# Mutating a nanobody against a chorismate pyruvate-lyase family protein

The target, a chorismate pyruvate-lyase family protein from Bacteroidota (possibly one domain of it): MYKQNNEFTNVDYILYELMHTTKSTTKLMERIAKMTLNVDLIKQSQYTVNEKFFLKRQTLLFFSSVYQPIIYSESLINFCNISHDQQRLLSSGSLTIGRVFSNQEIDKKNITIETIQSKAVMGKLACKSQEIYCKEYEMFVDKINIGIIKEYFSKETIQRAIC

The starting nanobody, numbered sequentially along its chain: QVQLQESGGGLVQAGGSLRLSCAASGSDFSKYILGWYRQAPGKLRELVAAILTDGRANYADSVKGRFTISRDNAKNTVYLQMNSLKAEDTAVYYCNAFLLGRSSVRNYWGQGTQVTVSS

Folding the sequences together gives this model.
């Protein structure tokens, strides 16, 4: 039995792609896992700053079980820069950000990647790894800045996508 | 700090070949995942090829069979051999060096080199 495709599913390369991609995280992870990426809303809140309306979301992204999450995401979305229908879809908590904007051009700018230690994030990811990566970026949809996204993951949690 | 310098870009006829080089200074390059990216005017940056620390390579579908990435760790250099060039390969090509460290992630970009393929 040969496994030629396993060379392209190396977790280090997946981490490399995830950290460098300026395109949809949802589409990337679904291509790798060949499964639909699901979302669980942990918390969201709305607030106003300088007469602009924002949504803050905390979500878990997973394939099989919310108890084996792949990515924990925190987002701050400027509702003034997206349509009323998109505001409603994001607020429902039922769709990933990448799915809400799937028919539009997604770009990511000012990407930073850091290693952090956080027991709270380890708990959300249900992982034992203390090496948590945080990818932070400004998300653009059709060249309009819609907000700031933080994606938290580890080698352990990304490995879940290829098993 | 790693600093990256691309070279080898230029004007070439369709069907021709070109070899890009990216030299690094300031660190041991052998521990880095190395990559080539390109960006054409009005388009998003895209991955062309990446080479892992163990030498395995991955390529964009559009360049498979035509381009070859390689590394020479002794010279701290990554190469992109580009054969059977097409007009669609016209872009600025960027070198990338990436390291997942225990305490920090290190991610460096070159300034880019122009490749222009004329028909």
């Amino acid at each position: 039995m040969y496994k030629q495709n396993n060379e392209f599913t190396n977790v280090d390369y997946i981490l490399y792609e995830l950290m460098h991609t300026t395109k949809s995280t949802t589409k990337l992870m679904e291509r790798i896992a060949k499964m639909t990426l699901n979302v669980d809303l942990i918390k969201q809140s709305q607030y106003t700053v300088n007469e602009k309306f924002f949504l803050k979301r905390q979500t878990l992204l997973f394939f099989s079980s919310v108890y084996q999450p792949i990515i924990y995401s925190e987002s701050l979305i400027n509702f003034c820069n997206i349509s009323h229908d998109q505001q409603r879809l994001l607020s429902s908590g039922s769709l990933t950000i990448g799915r809400v904007f799937s028919n539009q051009e997604i770009d990511k700018k000012n990407i930073t990647i850091e290693t952090i230690q956080s027991k709270a994030v380890m708990g959300k990811l249900a992982c034992k790894s203390q090496e948590i990566y945080c990818k932070e970026y400004e998300m653009f949809v059709d060249k309009i800045n819609i907000g700031i996204i933080k994606e938290y993951f580890s080698k352990e949690t990304i490995q879940r996508a290829i098993c | 700090q790693v600093q990256l310098q691309e070279s080898g870009g230029g004007l070439v006829q369709a069907g021709g070949s070109l070899r890009l080089s990216c030299a690094a200074s300031g660190s041991d390059f052998s521990k880095y995942i190395l990559g080539w990216y390109r960006q054409a005017p009005g388009k998003l940056r895209e991955l062309v090829a990446a080479i892992l620390t163990d030498g395995r390579a991955n390529y964009a579908d559009s360049v498979k069979g035509r381009f070859t990435i390689s590394r020479d760790n002794a010279k701290n250099t990554v190469y992109l051999q580009m054969n059977s060039l097409k007009a669609e390969d016209t872009a600025v090509y960027y070198c990338n060096a990436f390291l997942l460290g225990r305490s920090s992630v290190r991610n460096y970009w070159g300034q880019g080199t122009q490749v222009t393929v004329s028909s």

All structures and outcomes here were predicted by computer, and none has been checked by experiment.

## R56F/F98Q

R56F/F98Q was evaluated for its effect on binding, and the prediction was strongly unfavorable. In the starting binder, R56 in CDR2 only grazed target N10, whereas F98 in CDR3 lay against Y16, M19 and H20 on a target helix. The variant could not be placed reliably on the target. Putting a polar amide against that largely nonpolar patch was a plausible cause, although R56F may have contributed. The starting design remained the incumbent, the best design so far.

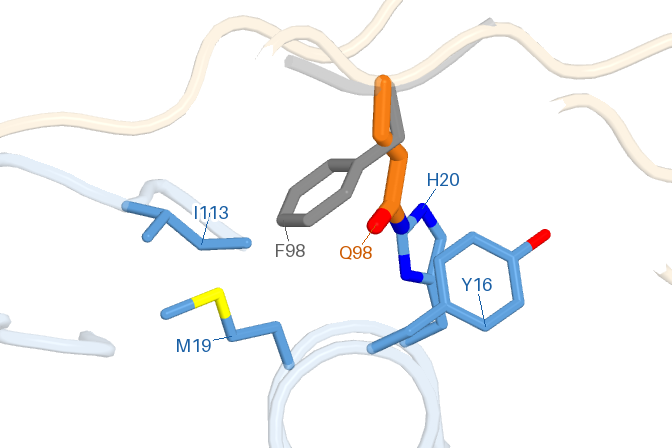
F98Q laid onto the earlier pose near target Y16, M19, H20 and I113, with the old side chain gray, the new one orange and target residues blue. Throughout, dashed lines are the polar contacts of just the one model drawn; the discussion ignores those that don't recur across predictions.

## L100M/S104K

Set against the incumbent, the L100M/S104K variant was predicted to bind tighter. In CDR3, L100 had rested against target L15, M19 and Y133. Methionine kept L15 and M19 and reached D12 in place of Y133, while K104, like the serine before it, only brushed target T115. Elsewhere, binder L47 settled against target Y13, and binder R102 against target E131.

Methionine is hydrophobic like leucine but longer and more flexible, which may have suited this surface. Neither mutation was tested alone, and both were carried forward.

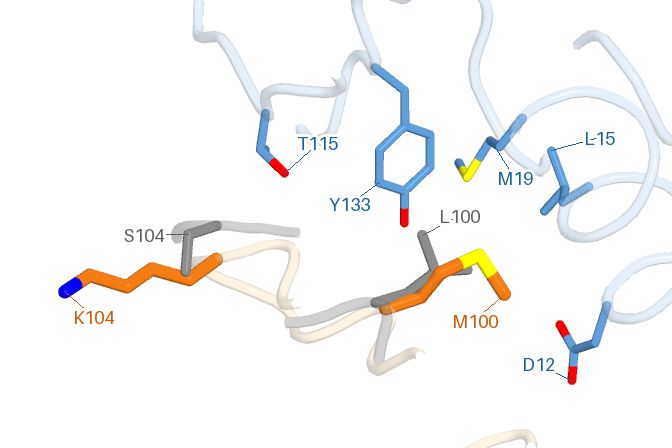
L100M and S104K with target D12, L15, M19, T115 and Y133.

## G35V

G35V pushed predicted binding sharply downward. Binder G35, in CDR1, made only slight contact with target Y16, and with valine there the complex had no dependable arrangement. A glycine can matter for the room it leaves: a branched side chain probably crowded Y16 or the binder residues around it. The incumbent was kept.

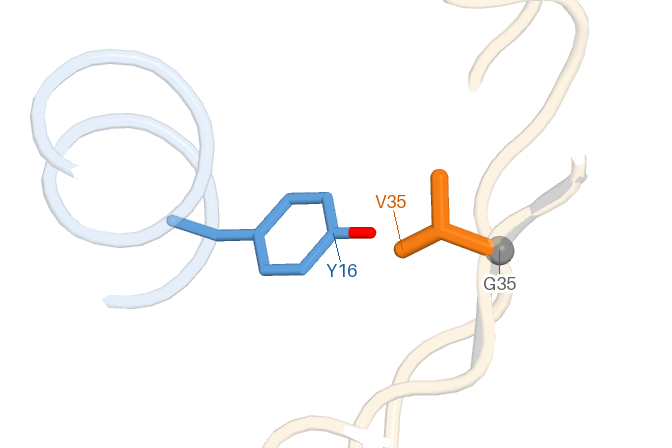
G35V laid onto the earlier pose beside target Y16.

## N58H/R102T

Carrying N58H/R102T, the nanobody was predicted to be a stronger binder than the incumbent. Position 58 in CDR2 lay against target Y13 both before and after, though histidine offered the tyrosine an aromatic ring. In CDR3, R102 had leaned on target E131, and T102 engaged that residue through a backbone hydrogen bond. Binder G101 also gained a backbone hydrogen bond to target Y133.

The arginine had formed a salt bridge with E131 in the starting design, yet its charge proved dispensable in this combination. The gain could have come from either site, and the variant became the incumbent.

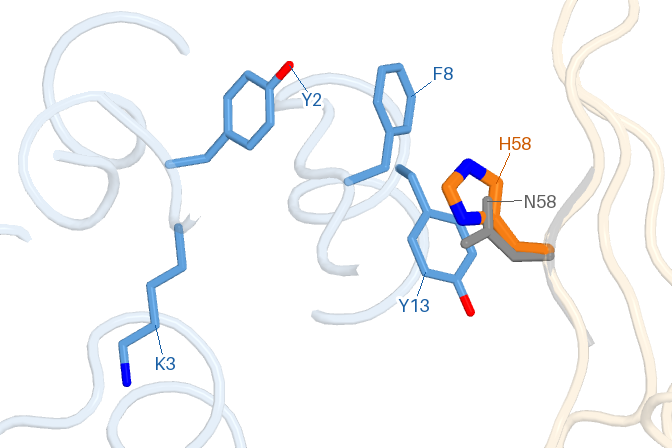
N58H with target Y2, K3, F8 and Y13.

## G35E/N96R

The computed call on G35E/N96R was strongly unfavorable. Binder G35 had sat at the edge of target Y16, and N96 in CDR3 had hydrogen-bonded to the same tyrosine. No trustworthy complex emerged for the variant. Two long, charged side chains probably overfilled the space around Y16, though their separate effects were unknown. Neither was kept.

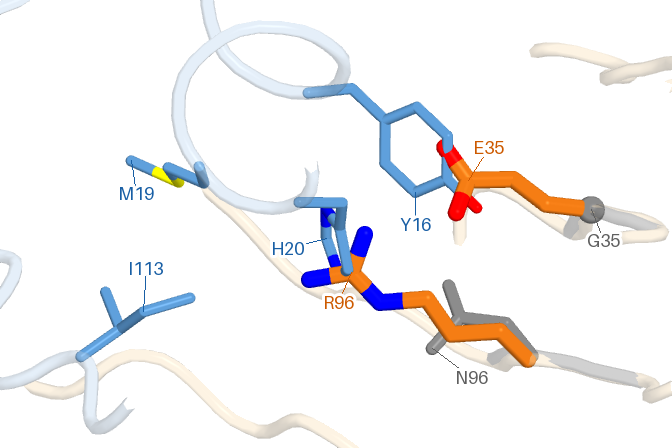
G35E and N96R laid onto the earlier pose near target Y16, M19, H20 and I113.

## G35D

Compared with the incumbent, the G35D variant was expected to bind far more weakly. The glycine's light touch on target Y16 again gave way to a binder with no settled position. Aspartate is charged and valine is nonpolar, so their shared result suggested a lack of room more than a preference in polarity. Glycine stayed.

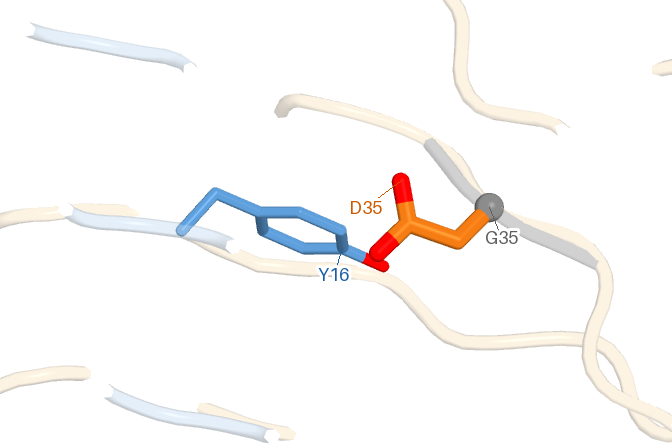
G35D laid onto the earlier pose beside target Y16.

## S103G

S103G moved predicted binding upward. The CDR3 serine had only skimmed target T115 and E131, whereas glycine made a backbone hydrogen bond to E131. Farther away, binder R56 came to rest against target T9.

As a single mutation, S103G could be credited with the gain. Glycine allows backbone angles that other residues disfavor, and it may have let the loop turn toward E131. It was carried forward.

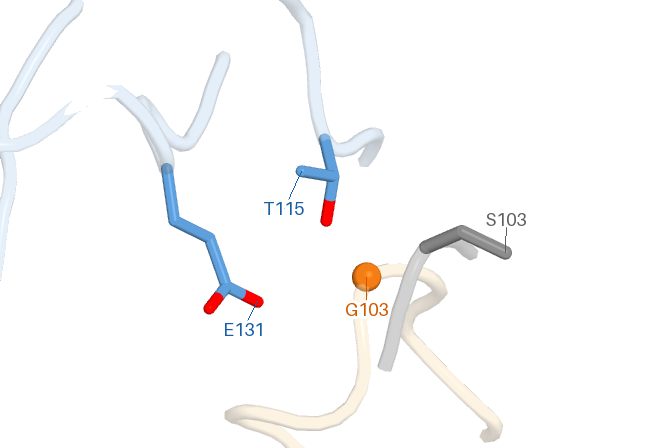
S103G with target T115 and E131.

## G103S/K104S

With G103S/K104S, the nanobody was probably a weaker binder than the incumbent, according to the prediction. Restoring serine at 103 removed its backbone hydrogen bond to target E131, and position 104 stayed peripheral, near target T115. Binder T102 gained packing against E131, but binder G101 lost its bond to target Y133 and binder R56 its packing against target T9.

This agreed with the benefit of glycine at 103, while leaving the value of K104 unresolved. The incumbent stood.

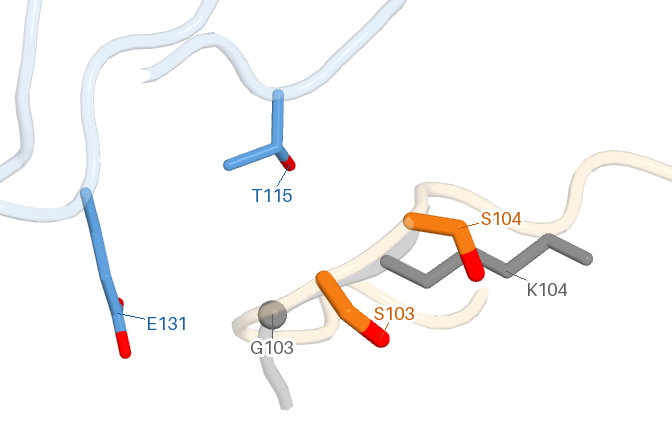
G103S and K104S with target T115 and E131.

## R56P/N96G

R56P/N96G was assessed next, and its predicted effect was severely unfavorable. In the incumbent, binder R56 hydrogen-bonded to target N6 and T9 and lay against T9, while binder N96 bonded to target Y16. The variant found no credible fit. Neither new side chain could make those bonds, and proline may also have strained CDR2. The cause could not be narrowed to one site, and both mutations were dropped.

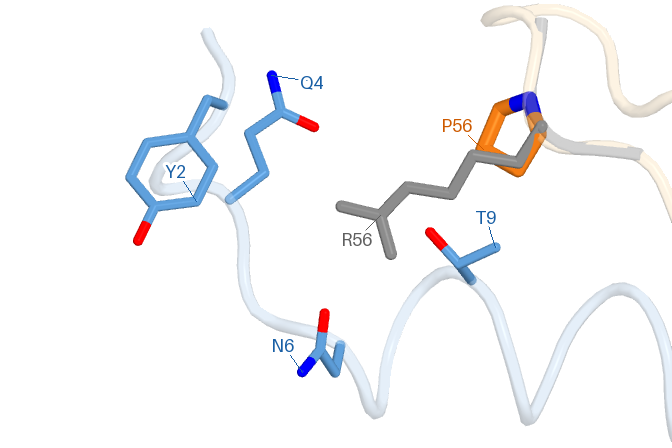
R56P laid onto the earlier pose near target Y2, Q4, N6 and T9.

## F98L/N107D

The F98L/N107D variant was modelled as binding tighter than the incumbent. Both CDR3 positions kept their partners: L98 nestled against target Y16, M19 and H20, and D107 both touched and hydrogen-bonded to H20. The changes appeared around them. Binder framework residue Y37 switched its hydrogen bond from target Y16 to H20 and packed against that histidine, and binder R45 bonded to the H20 backbone. Binder G101 lost its bond to target Y133.

The smaller leucine may have let the framework settle around H20, and aspartate is a good acceptor for a histidine's hydrogen bond. Both mutations were adopted, with the credit undivided.

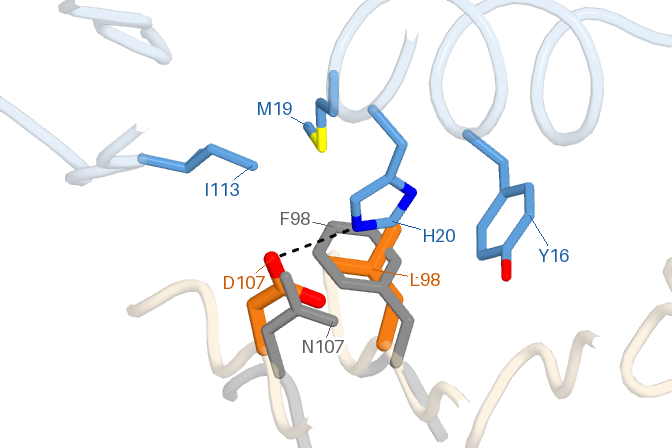
F98L and N107D with target Y16, M19, H20 and I113.

## R56Q

R56Q left predicted binding about where it was. In this incumbent, binder R56 only grazed target F8 and N10, and glutamine did the same. The arginine's contacts had shifted from one design to the next, which suggested that it was not an anchor. With no clear gain, R56 was retained.

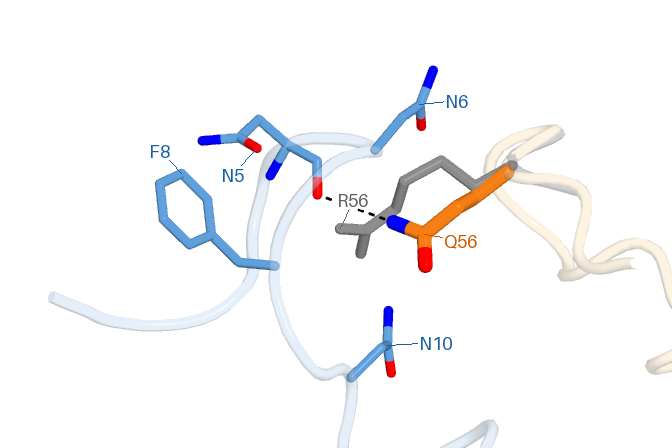
R56Q with target N5, N6, F8 and N10.

## L98F/G103S

Carrying L98F/G103S, the nanobody was expected to be a weaker binder than the incumbent. F98 covered the same target residues as leucine, Y16, M19 and H20, but binder Y37 moved its hydrogen bond from H20 back to Y16. Binder positions 103 and 101 lost their backbone bonds to target E131, and binder V105 came away from target M19.

The return of Y37 hinted that its partner depended on the side chain at 98. Since serine at 103 had already fared worse than glycine, however, the drop did not establish that leucine beat phenylalanine. The incumbent was unchanged.

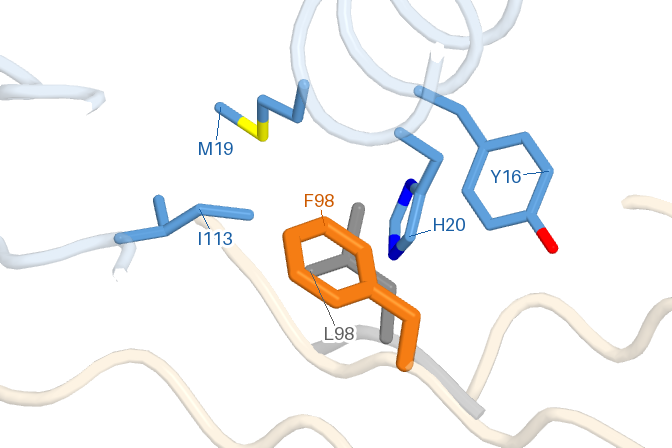
L98F with target Y16, M19, H20 and I113.

## G35Y

For G35Y, the predicted effect was heavily unfavorable. Where binder G35 had just reached target Y16, the bulky tyrosine left the complex without a reliable structure. Aromatic rings often pair well, but this site apparently had no space for another. Glycine was kept.

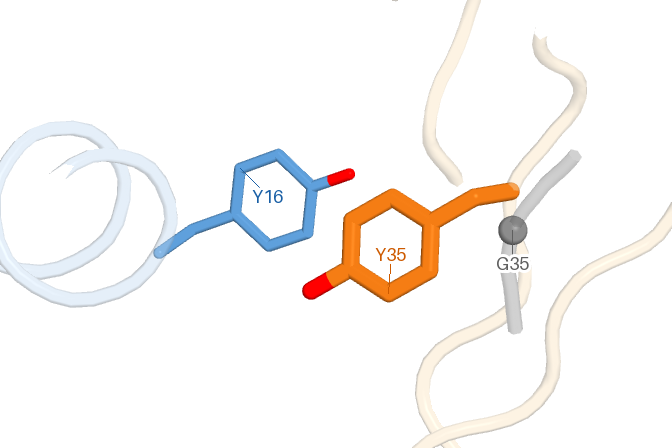
G35Y laid onto the earlier pose beside target Y16.

## H58V/K104D

Against the incumbent, the H58V/K104D variant was computed to bind much more weakly. Binder V58 still met target Y13, as histidine had, and added target Y2. Binder D104, like the lysine, only brushed target T115 and E131, and binder G101 regained its backbone bond to target Y133.

These contacts did not explain so large a fall. Losing the ring beside Y13, or placing a negative charge near E131, might have been responsible. The variant was set aside.

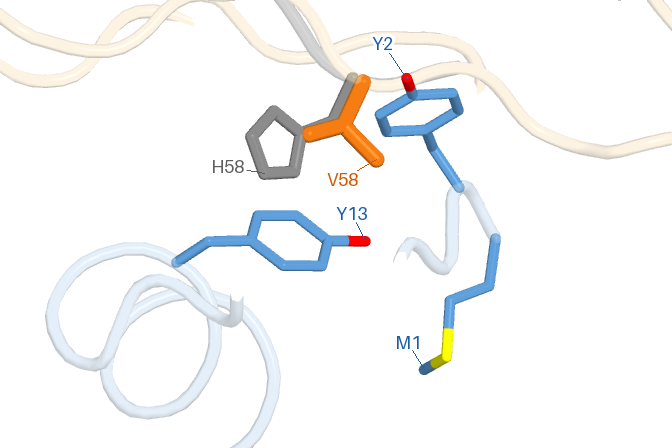
H58V with target M1, Y2 and Y13.

## G35N/L98I

G35N/L98I drove predicted binding steeply downward. Binder G35 had bordered target Y16, and binder L98 had fitted against Y16, M19 and H20, but the variant could not be positioned with any certainty. Given the other substitutions at 35, asparagine alone could plausibly account for this, so little was learned about isoleucine at 98. Neither was carried forward.

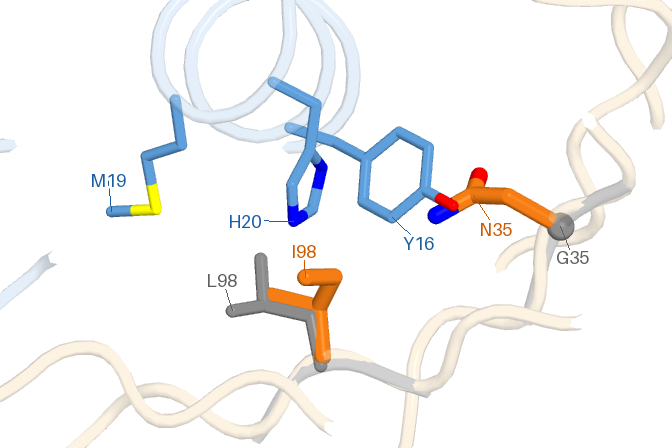
G35N and L98I laid onto the earlier pose near target Y16, M19 and H20.

## A57R/H58I

With A57R/H58I, the prediction was for a far weaker binder than the incumbent. In CDR2, A57 had made no consistent target contact, and H58 had rested against target Y13. The variant yielded no convincing complex. Isoleucine, like valine, is branched close to the backbone and may have been a poor substitute for the flat histidine ring, but the large new arginine could also have disturbed CDR2. The incumbent held.

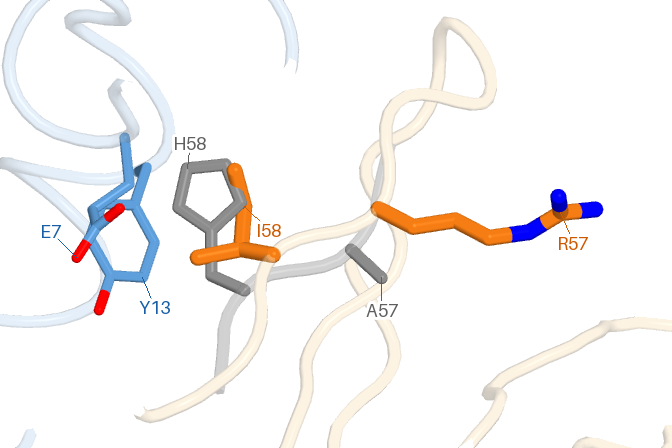
A57R and H58I with target E7 and Y13.

## The resulting design

The best design carried N58H/F98L/L100M/R102T/S103G/S104K/N107D. It was predicted to bind far better than the starting nanobody, and its interface was modelled with confidence.

Its sequence: QVQLQESGGGLVQAGGSLRLSCAASGSDFSKYILGWYRQAPGKLRELVAAILTDGRAHYADSVKGRFTISRDNAKNTVYLQMNSLKAEDTAVYYCNALLMGTGKVRDYWGQGTQVTVSS

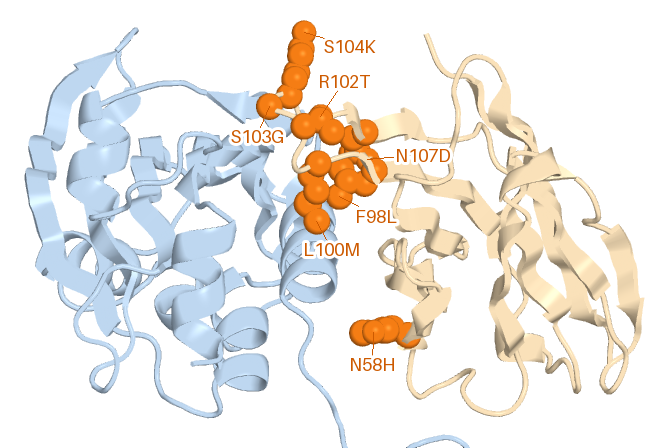
The whole final complex, with the target pale blue, the binder pale orange and the side chains that differ from the start as orange spheres.

## What the predictions favored for this target

The interface centered on the target helix bearing Y13, L15, Y16, M19 and H20. The predictions favored hydrophobic binder side chains against it, with leucine at 98 and methionine at 100 in the best design. Binder I33 and A50 flanked target Y16, and N96 hydrogen-bonded to it. Target Y13 was met by binder L47, A50, L52 and H58, while target H20 took hydrogen bonds from binder Y37, R45 and D107 and packing from W109. Several of these binder residues were never varied, so their importance rested on contacts alone.

A second patch, around target I113, T115, E131 and Y133, favored nonpolar packing from binder V105 and backbone hydrogen bonds from the G101, T102 and G103 stretch to E131. Glycine at 103 was the only gain isolated by a single mutation. At the rim, binder position 56 accepted either arginine or glutamine.

The clearest thing to avoid was a side chain at binder position 35, where every replacement of glycine was predicted to be far worse. Glutamine at 98, arginine or glycine at 96, valine or isoleucine at 58, and aspartate at 104 also appeared in much poorer variants, but always alongside another mutation, so the predictions counted against them less firmly.